The target is a DUF4489 domain-containing protein from Lacrimispora amygdalina, possibly one domain of it, and the binder is a 64-residue miniprotein with a short N-terminal strand and two helices.

Target sequence: MSLLSPSHFHYDNELCKQSSVTLKCVSTGTVTIPVGASNTQITIINVPLNISALCNQIIKIEFACNITLIEPQTDSILLIFQINRHCSNMIQNIPVGQRWIFSNISNFVSVGTFSFFVCDSDFNTEECCTYTVDVTPLVTTSGAIISNSILSATAVSNI

Starting binder, the first baseline: MSKQIHYGEITAEELARVLAALVERLIEAIKNGEPADRIARIAKSIESVIEEIEDFLEEEEDDQ

Here is the predicted structure of the unmutated complex.
């Protein structure tokens, strides 16, 4: 019944009484961005998460990988990474957080670790969602190999 | 309205640095007589970066 009218008796088992944590973690193998690759966005990894917790969820999405350059000495790679959310009752992917770049311009570095995280919040639906990491190649005069990708989603409710 | 920098997007400054490096690479490829298809790939990358820079530097424009 009304839980906010009596200001102090029900904070409120049927709403968001206790904190909970759900963690999903996935890993995948290798994606190759060939020399001359198109600017078309591709999904490199995804993690499904059941976010049917009641309210006040904050979700941390973390991604890490290795990026190996195919021709690093004379040519360049610039990759744009975006985390997106797609939930089962929606048609559209929703961008989560800012776009992240990996850029190596005419540099002699053959292997790097690349990682970032974003936070997602403020949605009011009970649903299963999938978080994806999508890559858009912008500069591909070199190619790149994205390997050892791992993606985790940690949902914390009632905080 | 003046220029806007989109919060959470790639910065125009980084894209400009990338563009300058690609132009230098293009000039070098031409001087060295590199294959036409390689020169074309560099030019395509330059075009892609210019388009992204235009998105960052877009100002409110009068209706045309």
């Amino acid at each position: 019944m009304s839980l906010l009218s009596p200001s102090h008796f029900h904070y409120d088992n049927e709403l968001c009484k206790q904190s909970s944590v759900t963690l999903k973690c996935v890993s995948t193998g290798t994606v190759t961005i060939p020399v001359g690759a198109s600017n078309t966005q591709i999904t490199i990894i995804n993690v499904p998460l059941n976010i049917s917790a009641l309210c006040n969820q904050i979700i941390k999405i973390e991604f890490a990988c290795n990026i190996t350059l195919i021709e690093p000495q004379t040519d360049s790679i610039l990759l744009i990474f975006q985390i997106n959310r797609h939930c089962s009752n929606m048609i559209q992917n929703i961008p989560v957080g800012q776009r992240w770049i990996f850029s190596n311009i005419s540099n002699f570095v053959s292997v790097g670790t690349f990682s970032f995280f974003v936070c997602d919040s403020d949605f009011n639906t009970e649903e299963c969602c999938t978080y994806t990491v999508d890559v858009t190649p912008l500069v591909t005069t070199s190619g790149a190999i994205i390997s050892n990708s791992i993606l985790s989603a940690t949902a914390v409710s009632n905080i | 309205m003046s220029k806007q920098i989109h919060y959470g997007e790639i910065t125009a400054e980084e894209l400009a640095r990338v563009l300058a490096a690609l132009v230098e690479r293009l000039i070098e490829a031409i001087k060295n007589g590199e294959p036409a298809d390689r020169i074309a790939r560099i030019a395509k990358s330059i075009e892609s970066v210019i388009e992204e820079i235009e998105d960052f530097l877009e100002e409110e424009e009068d209706d045309q």

The site poses a mixed chemical problem. Its strands present a greasy surface, with target Leu78, Ile80, Trp100, Ile101, Phe102, Ile105, Phe114, Leu138 and Val139, while polar and charged groups such as target Asn39, Asp75, Arg99 and Ser103 lie among or beside them. A binder has to cover the former without leaving the latter unsatisfied. Everything below, structures and effects alike, was computed by a prediction model, not measured, and may not reflect real binding.

### Variant 1: p.Glu52Asp

A substitution was made in the binder's second helix: p.Glu52Asp. Glu52 formed a salt bridge with target Arg99 and packed against target Leu138. The predicted outcome for binding was a decline, so the baseline stood. The model found no settled placement for Asp52. The charge was kept, so the shorter side chain probably reached Arg99 less well.

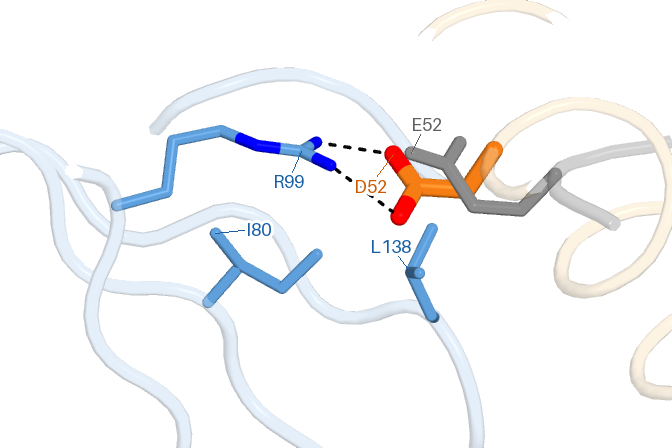
Close-up of p.Glu52Asp near target Ile80, Arg99 and Leu138, with the old side chain in gray, the new one in orange and the target's residues in blue. Dashes in these pictures mark polar contacts in a single prediction; the discussion ignores those that don't recur across predictions.

### Variant 2: p.Glu9Asn

Binder Glu9, at the end of the N-terminal strand, made only slight contact with target Arg99. The p.Glu9Asn variant replaced its acid with a neutral amide. It was predicted to lose affinity for the target, and the baseline was kept. Asn9 had no reliable position in the model. Loss of a negative charge near Arg99 may have contributed.

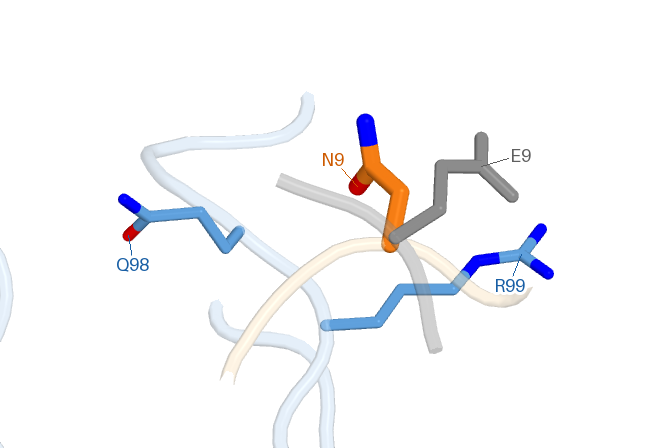
Close-up of p.Glu9Asn beside target Gln98 and Arg99.

### Variant 3: p.Leu15Gln, p.Val18Phe and p.Ser45Asn

Three substitutions came together: p.Leu15Gln and p.Val18Phe in the first helix and p.Ser45Asn in the second. Leu15 had grazed target Leu78 and Leu138, Val18 had packed on target Leu78 and Ile105, and Ser45 had rested on target Val139. Against the target, the trio made for a worse binder, by prediction, and was not carried forward. None of the new side chains was placed with confidence. A polar Gln15 facing leucines and a bulkier Phe18 are both plausible culprits, but the trio cannot separate them.

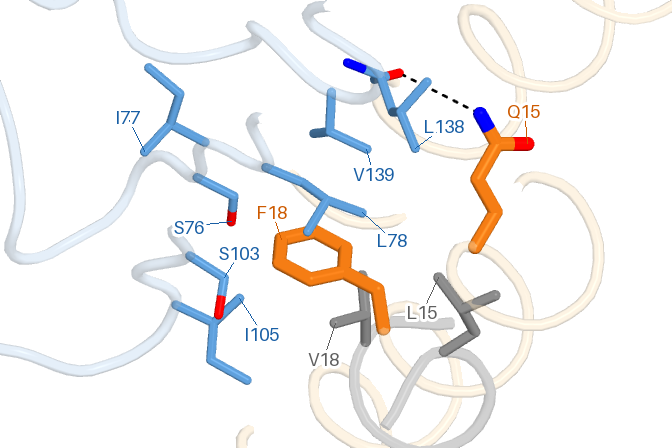
Close-up of p.Val18Phe and p.Leu15Gln among target Ser76, Ile77, Leu78, Ser103, Ile105, Leu138 and Val139.

### Variant 4: p.Glu52Ser

The baseline's Glu52, with its salt bridge to target Arg99 and its packing on target Leu138, was changed again: p.Glu52Ser. The computed outcome for binding was a decline, and Glu52 stayed. Ser52 was left without a dependable set of contacts. Serine is short and uncharged, so it likely could not replace the salt bridge.

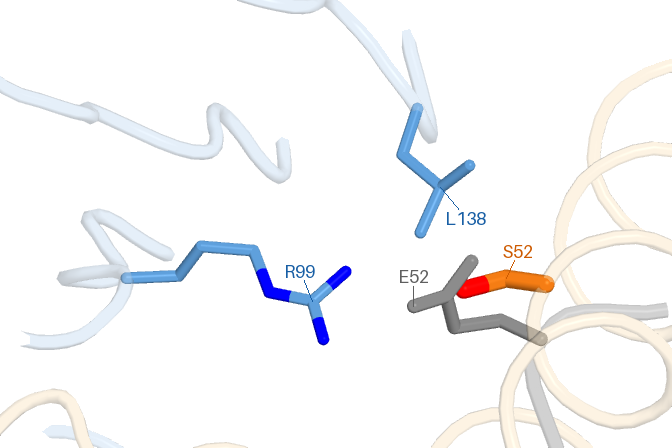
Close-up of p.Glu52Ser with target Arg99 and Leu138.

### Variant 5: p.Arg25Lys

Binder Arg25, in the first helix, used its side chain to hydrogen-bond the backbone of target Thr74 and to form a salt bridge with target Asp75. The p.Arg25Lys variant was predicted to keep the affinity of the baseline, which remained unchanged. Lys25 packed on Asp75 and retained the salt bridge, though the bond to Thr74 was no longer seen. The conserved positive charge probably accounts for the near-equal result.

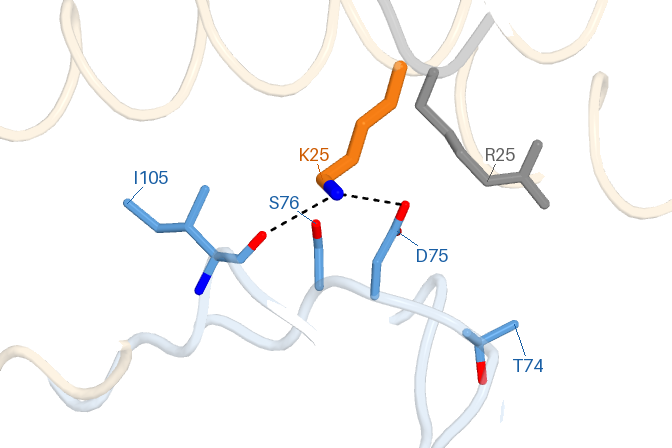
Close-up of p.Arg25Lys near target Thr74, Asp75, Ser76 and Ile105.

### Variant 6: p.Glu52Arg

Here the acid that paired with target Arg99 and packed on target Leu138 became a base: p.Glu52Arg. Against the target, this made for a worse binder in the model's estimate, and the baseline held. Arg52 had no trustworthy pose. Two positive charges facing each other would be expected to repel.

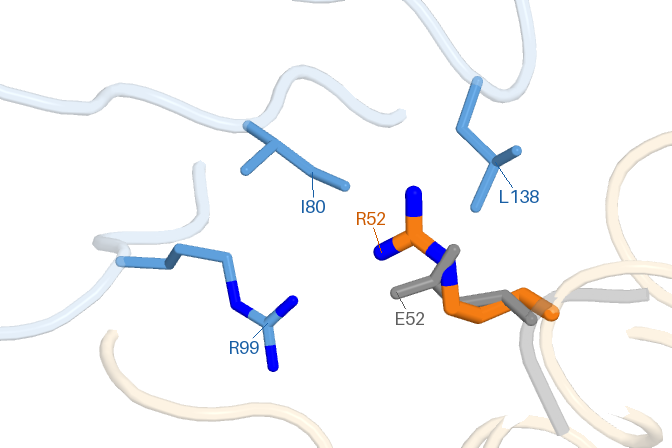
Close-up of p.Glu52Arg with target Ile80, Arg99 and Leu138.

### Variant 7: p.Glu14Ile

Binder Glu14, near the start of the first helix, lightly touched target Ile101 and Ser103. A change was made there: p.Glu14Ile. The expected outcome for binding was a decline, and Glu14 was retained. The model did not settle on a position for Ile14. Isoleucine suits Ile101 but offers nothing polar to Ser103, which may be part of the reason.

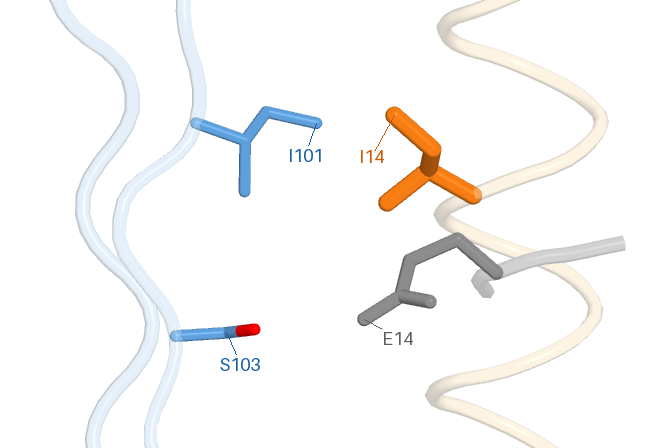
Close-up of p.Glu14Ile facing target Ile101 and Ser103.

### Variant 8: p.Arg25Met

At the position that bonded to target Thr74 and paired with target Asp75, the substitution was p.Arg25Met. This variant was predicted to lose affinity for the target, so Arg25 remained in the baseline. Met25 could not be placed confidently. Methionine has length but no charge, and the lost pairing with Asp75 is the likely cause, in keeping with the result for lysine.

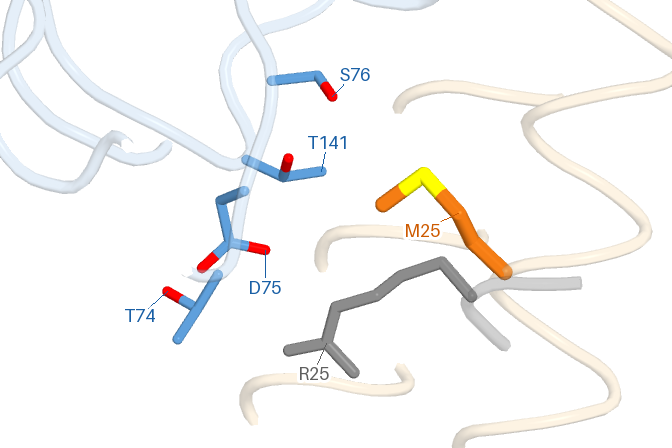
Close-up of p.Arg25Met by target Thr74, Asp75, Ser76 and Thr141.

### Variant 9: p.Glu9Arg, p.Glu14Leu and p.Val49Lys

This variant combined p.Glu9Arg, p.Glu14Leu and p.Val49Lys. In the baseline, Glu9 brushed target Arg99, Glu14 brushed target Ile101 and Ser103, and Val49, in the second helix, brushed target Leu138 and Val139. Together the substitutions made for a much worse binder, by prediction, and none was kept. All three new side chains lacked a credible pose. Arg9 near Arg99 and a charged Lys49 near greasy residues both look unfavorable, but their shares cannot be told apart.

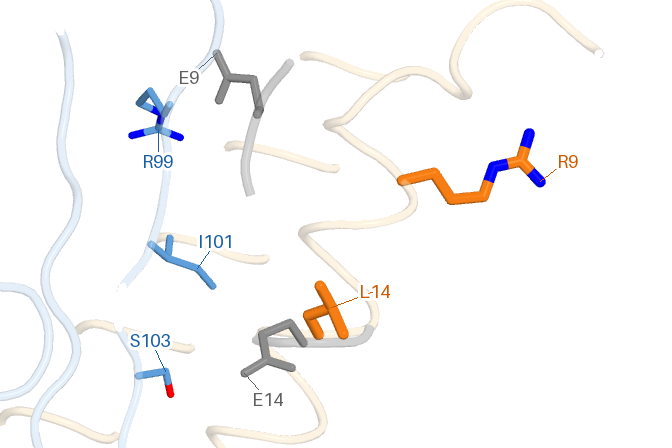
Close-up of p.Glu14Leu and p.Glu9Arg, laid onto the earlier design's pose, with target Arg99, Ile101 and Ser103.

### Variant 10: p.Glu52Thr

Another substitution was made at the partner of target Arg99 and neighbor of target Leu138: p.Glu52Thr. The outcome for binding was a predicted decline, leaving the baseline as it was. No stable arrangement emerged for Thr52. Like serine, threonine is short and carries no charge to pair with Arg99, a probable reason for the loss.

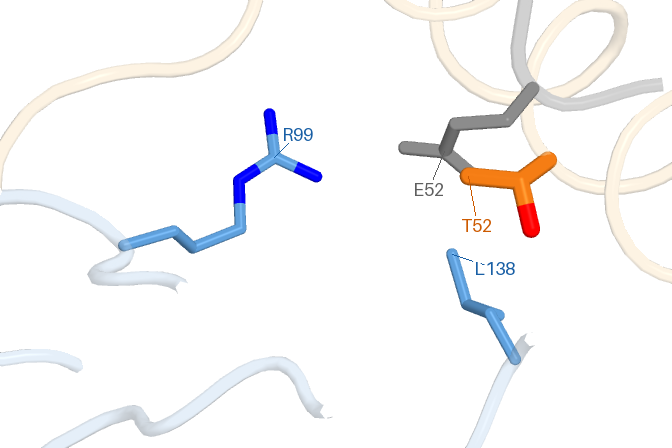
Close-up of p.Glu52Thr with target Arg99 and Leu138.

### Variant 11: p.Glu14Asp

Glu14 still made its faint contacts with target Ile101 and Ser103 when p.Glu14Asp shortened it. The variant was predicted to lose affinity for the target and was set aside. Asp14 had no well-defined position. Its acid was preserved, so reduced reach is the simplest inference.

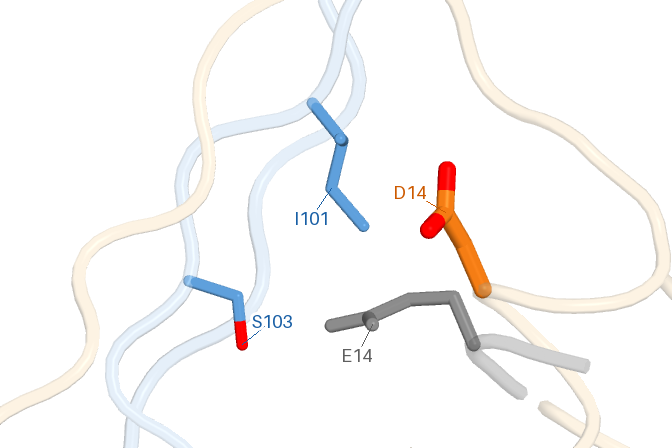
Close-up of p.Glu14Asp near target Ile101 and Ser103.

### Variant 12: p.Val49Ala

Binder Val49 lay in light contact with target Leu138 and Val139, and p.Val49Ala trimmed it. Against the target, this made for a worse binder, according to the model, and Val49 was kept. Ala49 had no firmly predicted contacts. The smaller side chain probably covered less of this nonpolar patch.

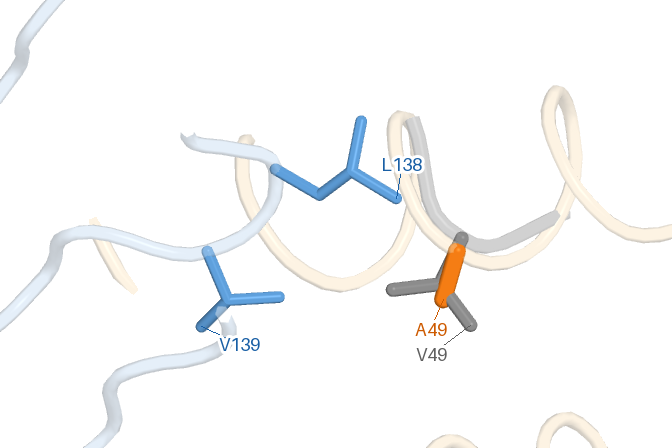
Close-up of p.Val49Ala beside target Leu138 and Val139.

### Variant 13: p.Glu9Pro

A change was made at the end of the binder's strand: p.Glu9Pro. Glu9 had only skimmed target Arg99. The predicted outcome for binding was a large improvement, and Pro9 entered the baseline. It packed on target Trp100, while backbone-to-backbone hydrogen bonds appeared elsewhere, from binder Gln4 to target Ile105 and from binder Ile10 to target Arg99. A nonpolar ring against an aromatic one likely helped, a contact that neither Asn9 nor Arg9 had shown.

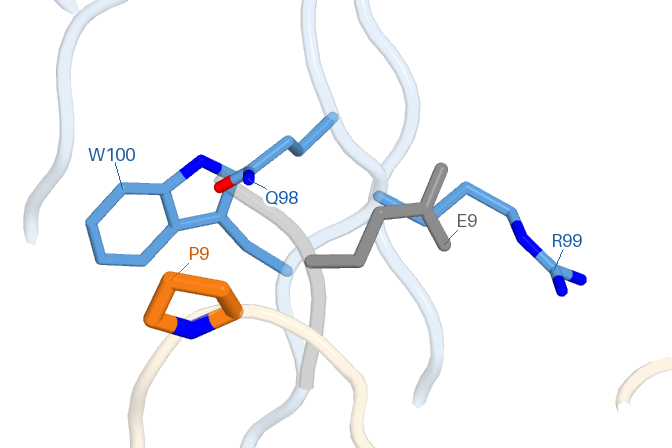
Close-up of p.Glu9Pro with target Gln98, Arg99 and Trp100, the old binder laid onto the new pose.

### Variant 14: p.Arg41Tyr

With Pro9 in place, binder Arg41, in the second helix, packed on target Val35. The p.Arg41Tyr variant was predicted to lose a great deal of affinity for the target, and Arg41 stayed. Yet Tyr41 packed on target Gly36, Thr140 and Thr141 and hydrogen-bonded to Thr140, through both its backbone and its side chain. These contacts do not explain the decline.

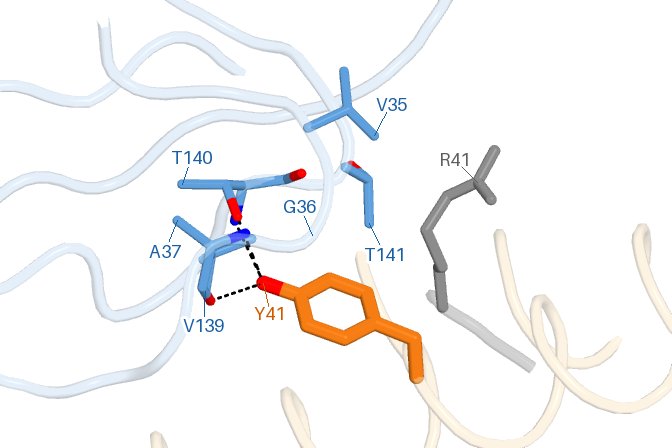
Close-up of p.Arg41Tyr among target Val35, Gly36, Ala37, Val139, Thr140 and Thr141.

### Variant 15: p.His6Tyr

Binder His6, in the N-terminal strand, shared a backbone-to-backbone hydrogen bond with target Ser103. Against the target, p.His6Tyr made for a better binder, by prediction, and Tyr6 joined Pro9 in the baseline. The backbone bond survived and Tyr6 also packed on target Ile101, although binder Ile5 lost its packing on target Phe102. The larger aromatic side chain probably buried more nonpolar surface.

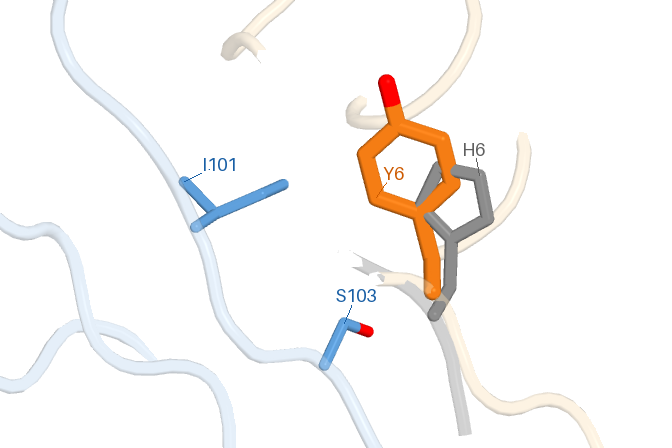
Close-up of p.His6Tyr with target Ile101 and Ser103.

### Variant 16: p.Pro9Asp, p.Glu14Asp and p.Ile42Met

Three substitutions were made on the new baseline: p.Pro9Asp, p.Glu14Asp and p.Ile42Met. Pro9 packed on target Gln98 and Trp100, Glu14 on target Ile101, and Ile42, in the second helix, on target Thr141. The computed outcome for binding was a steep decline, so all three original residues stayed. None of the replacements was confidently positioned. Trading Pro9's nonpolar ring for a charge beside Trp100 may have hurt, but the blame cannot be divided.

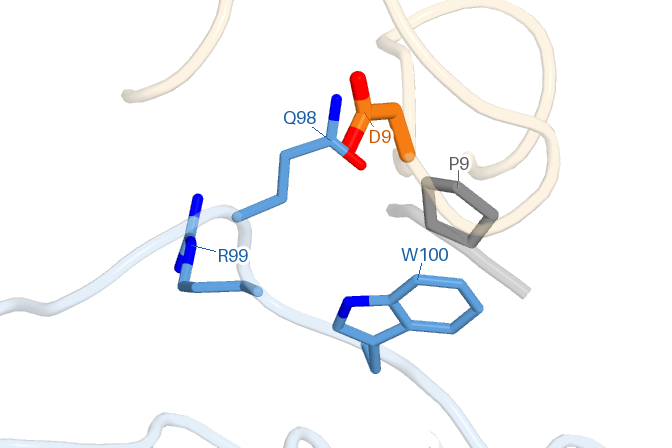
Close-up of p.Pro9Asp, laid onto the earlier design's pose, with target Gln98, Arg99 and Trp100.

### Variant 17: p.Tyr7Phe, p.Arg38Ser and p.Arg41Ser

This variant joined p.Tyr7Phe in the strand to p.Arg38Ser and p.Arg41Ser in the second helix. Tyr7 packed on target Phe102 and Phe114, Arg38 came just within reach of target Asp75, and Arg41 packed on target Val35. The variant was predicted to lose affinity for the target, and the baseline was unchanged. Phe7 kept both aromatic contacts, but neither serine held a steady one. Elsewhere, binder Ile5, Glu14 and Ala21 gained contacts while Ile42 and Val49 lost theirs. The shortened arginines may have cost binding, though this mixed picture settles nothing.

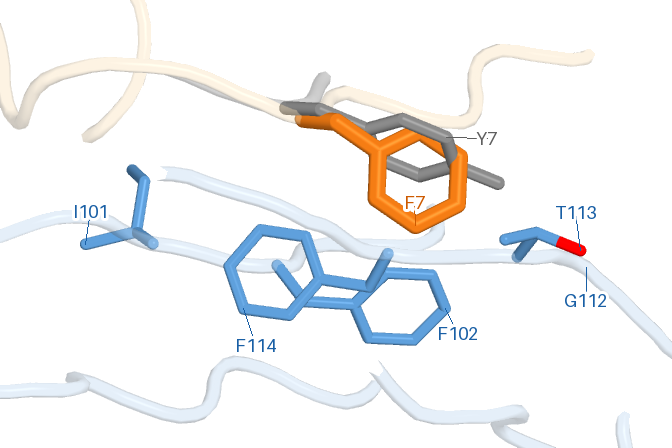
Close-up of p.Tyr7Phe with target Ile101, Phe102, Gly112, Thr113 and Phe114.

### Variant 18: p.Gln4Leu, p.Ile5Gln and p.Glu14Tyr

The substitutions here were p.Gln4Leu and p.Ile5Gln in the strand and p.Glu14Tyr in the first helix. Gln4 had a backbone-to-backbone hydrogen bond with target Ile105, Ile5 lightly met target Ser103 and Asn104, and Glu14 packed on target Ile101. Against the target, the trio made for a better binder, as modelled, and all three were carried forward. Leu4 kept the backbone bond and packed on Ile105. Gln5 stayed in loose contact with Ser103 and Asn104, and now also with target Asn107 and Ser110. Tyr14 packed on Ile101 and Ser103 and hydrogen-bonded to Ser103. Tyrosine's mix of aromatic and polar character plausibly suits that pair, but the gain belongs to the trio as a whole.

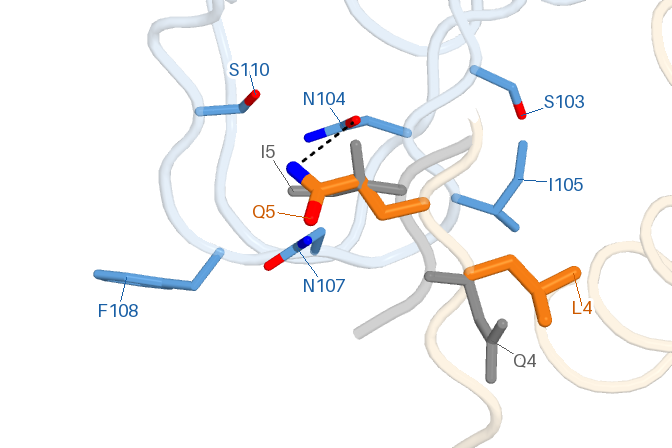
Close-up of p.Gln4Leu and p.Ile5Gln with target Ser103, Asn104, Ile105, Asn107, Phe108 and Ser110.

### What this target wants from a binder

The best design overall was this last variant, which carried Leu4, Gln5, Tyr6, Pro9 and Tyr14 and was predicted to be far better than the starting binder.

Final binder: MSKLQYYGPITAEYLARVLAALVERLIEAIKNGEPADRIARIAKSIESVIEEIEDFLEEEEDDQ

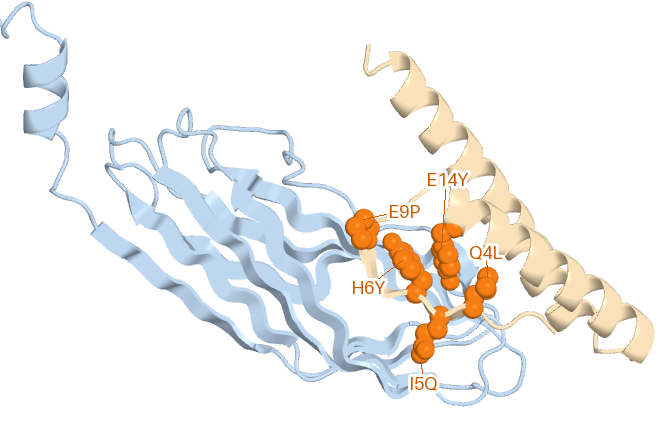
The whole final complex, with the target in pale blue, the binder in pale orange and the side chains that differ from the start as orange spheres.

The predictions favor a binder strand that hydrogen-bonds through its backbone to target Ile101, Ser103 and Ile105 while its side chains cover the greasy surface. Position 9 wants a nonpolar proline against target Trp100; asparagine alone fared worse, as did arginine and aspartate within combinations. Position 6 favors tyrosine over histidine, and an aromatic residue at position 7 packs on target Phe102 and Phe114. Leucine at 4 and tyrosine at 14 look promising, but they were tested only together with Gln5. At 14, isoleucine and aspartate each fared worse alone, before Pro9 was present.

On the helices, position 25 needs a positive charge for target Asp75: lysine matched arginine and methionine did not. Position 52 needs glutamate's charge and length together for target Arg99, since aspartate, serine, threonine and arginine all fell short. Position 49 should stay at least as large as valine, and nonpolar if the lysine combination is a guide. Arginine is best left at 41, where tyrosine was much worse for reasons the contacts do not reveal. Val18, Leu22 and Ile42 supply further nonpolar packing, and Ser48 hydrogen-bonds to target Asn39. What to avoid, on these predictions, is a like charge facing Arg99, a lost charge opposite Asp75, and shortened side chains where reach or nonpolar cover is needed.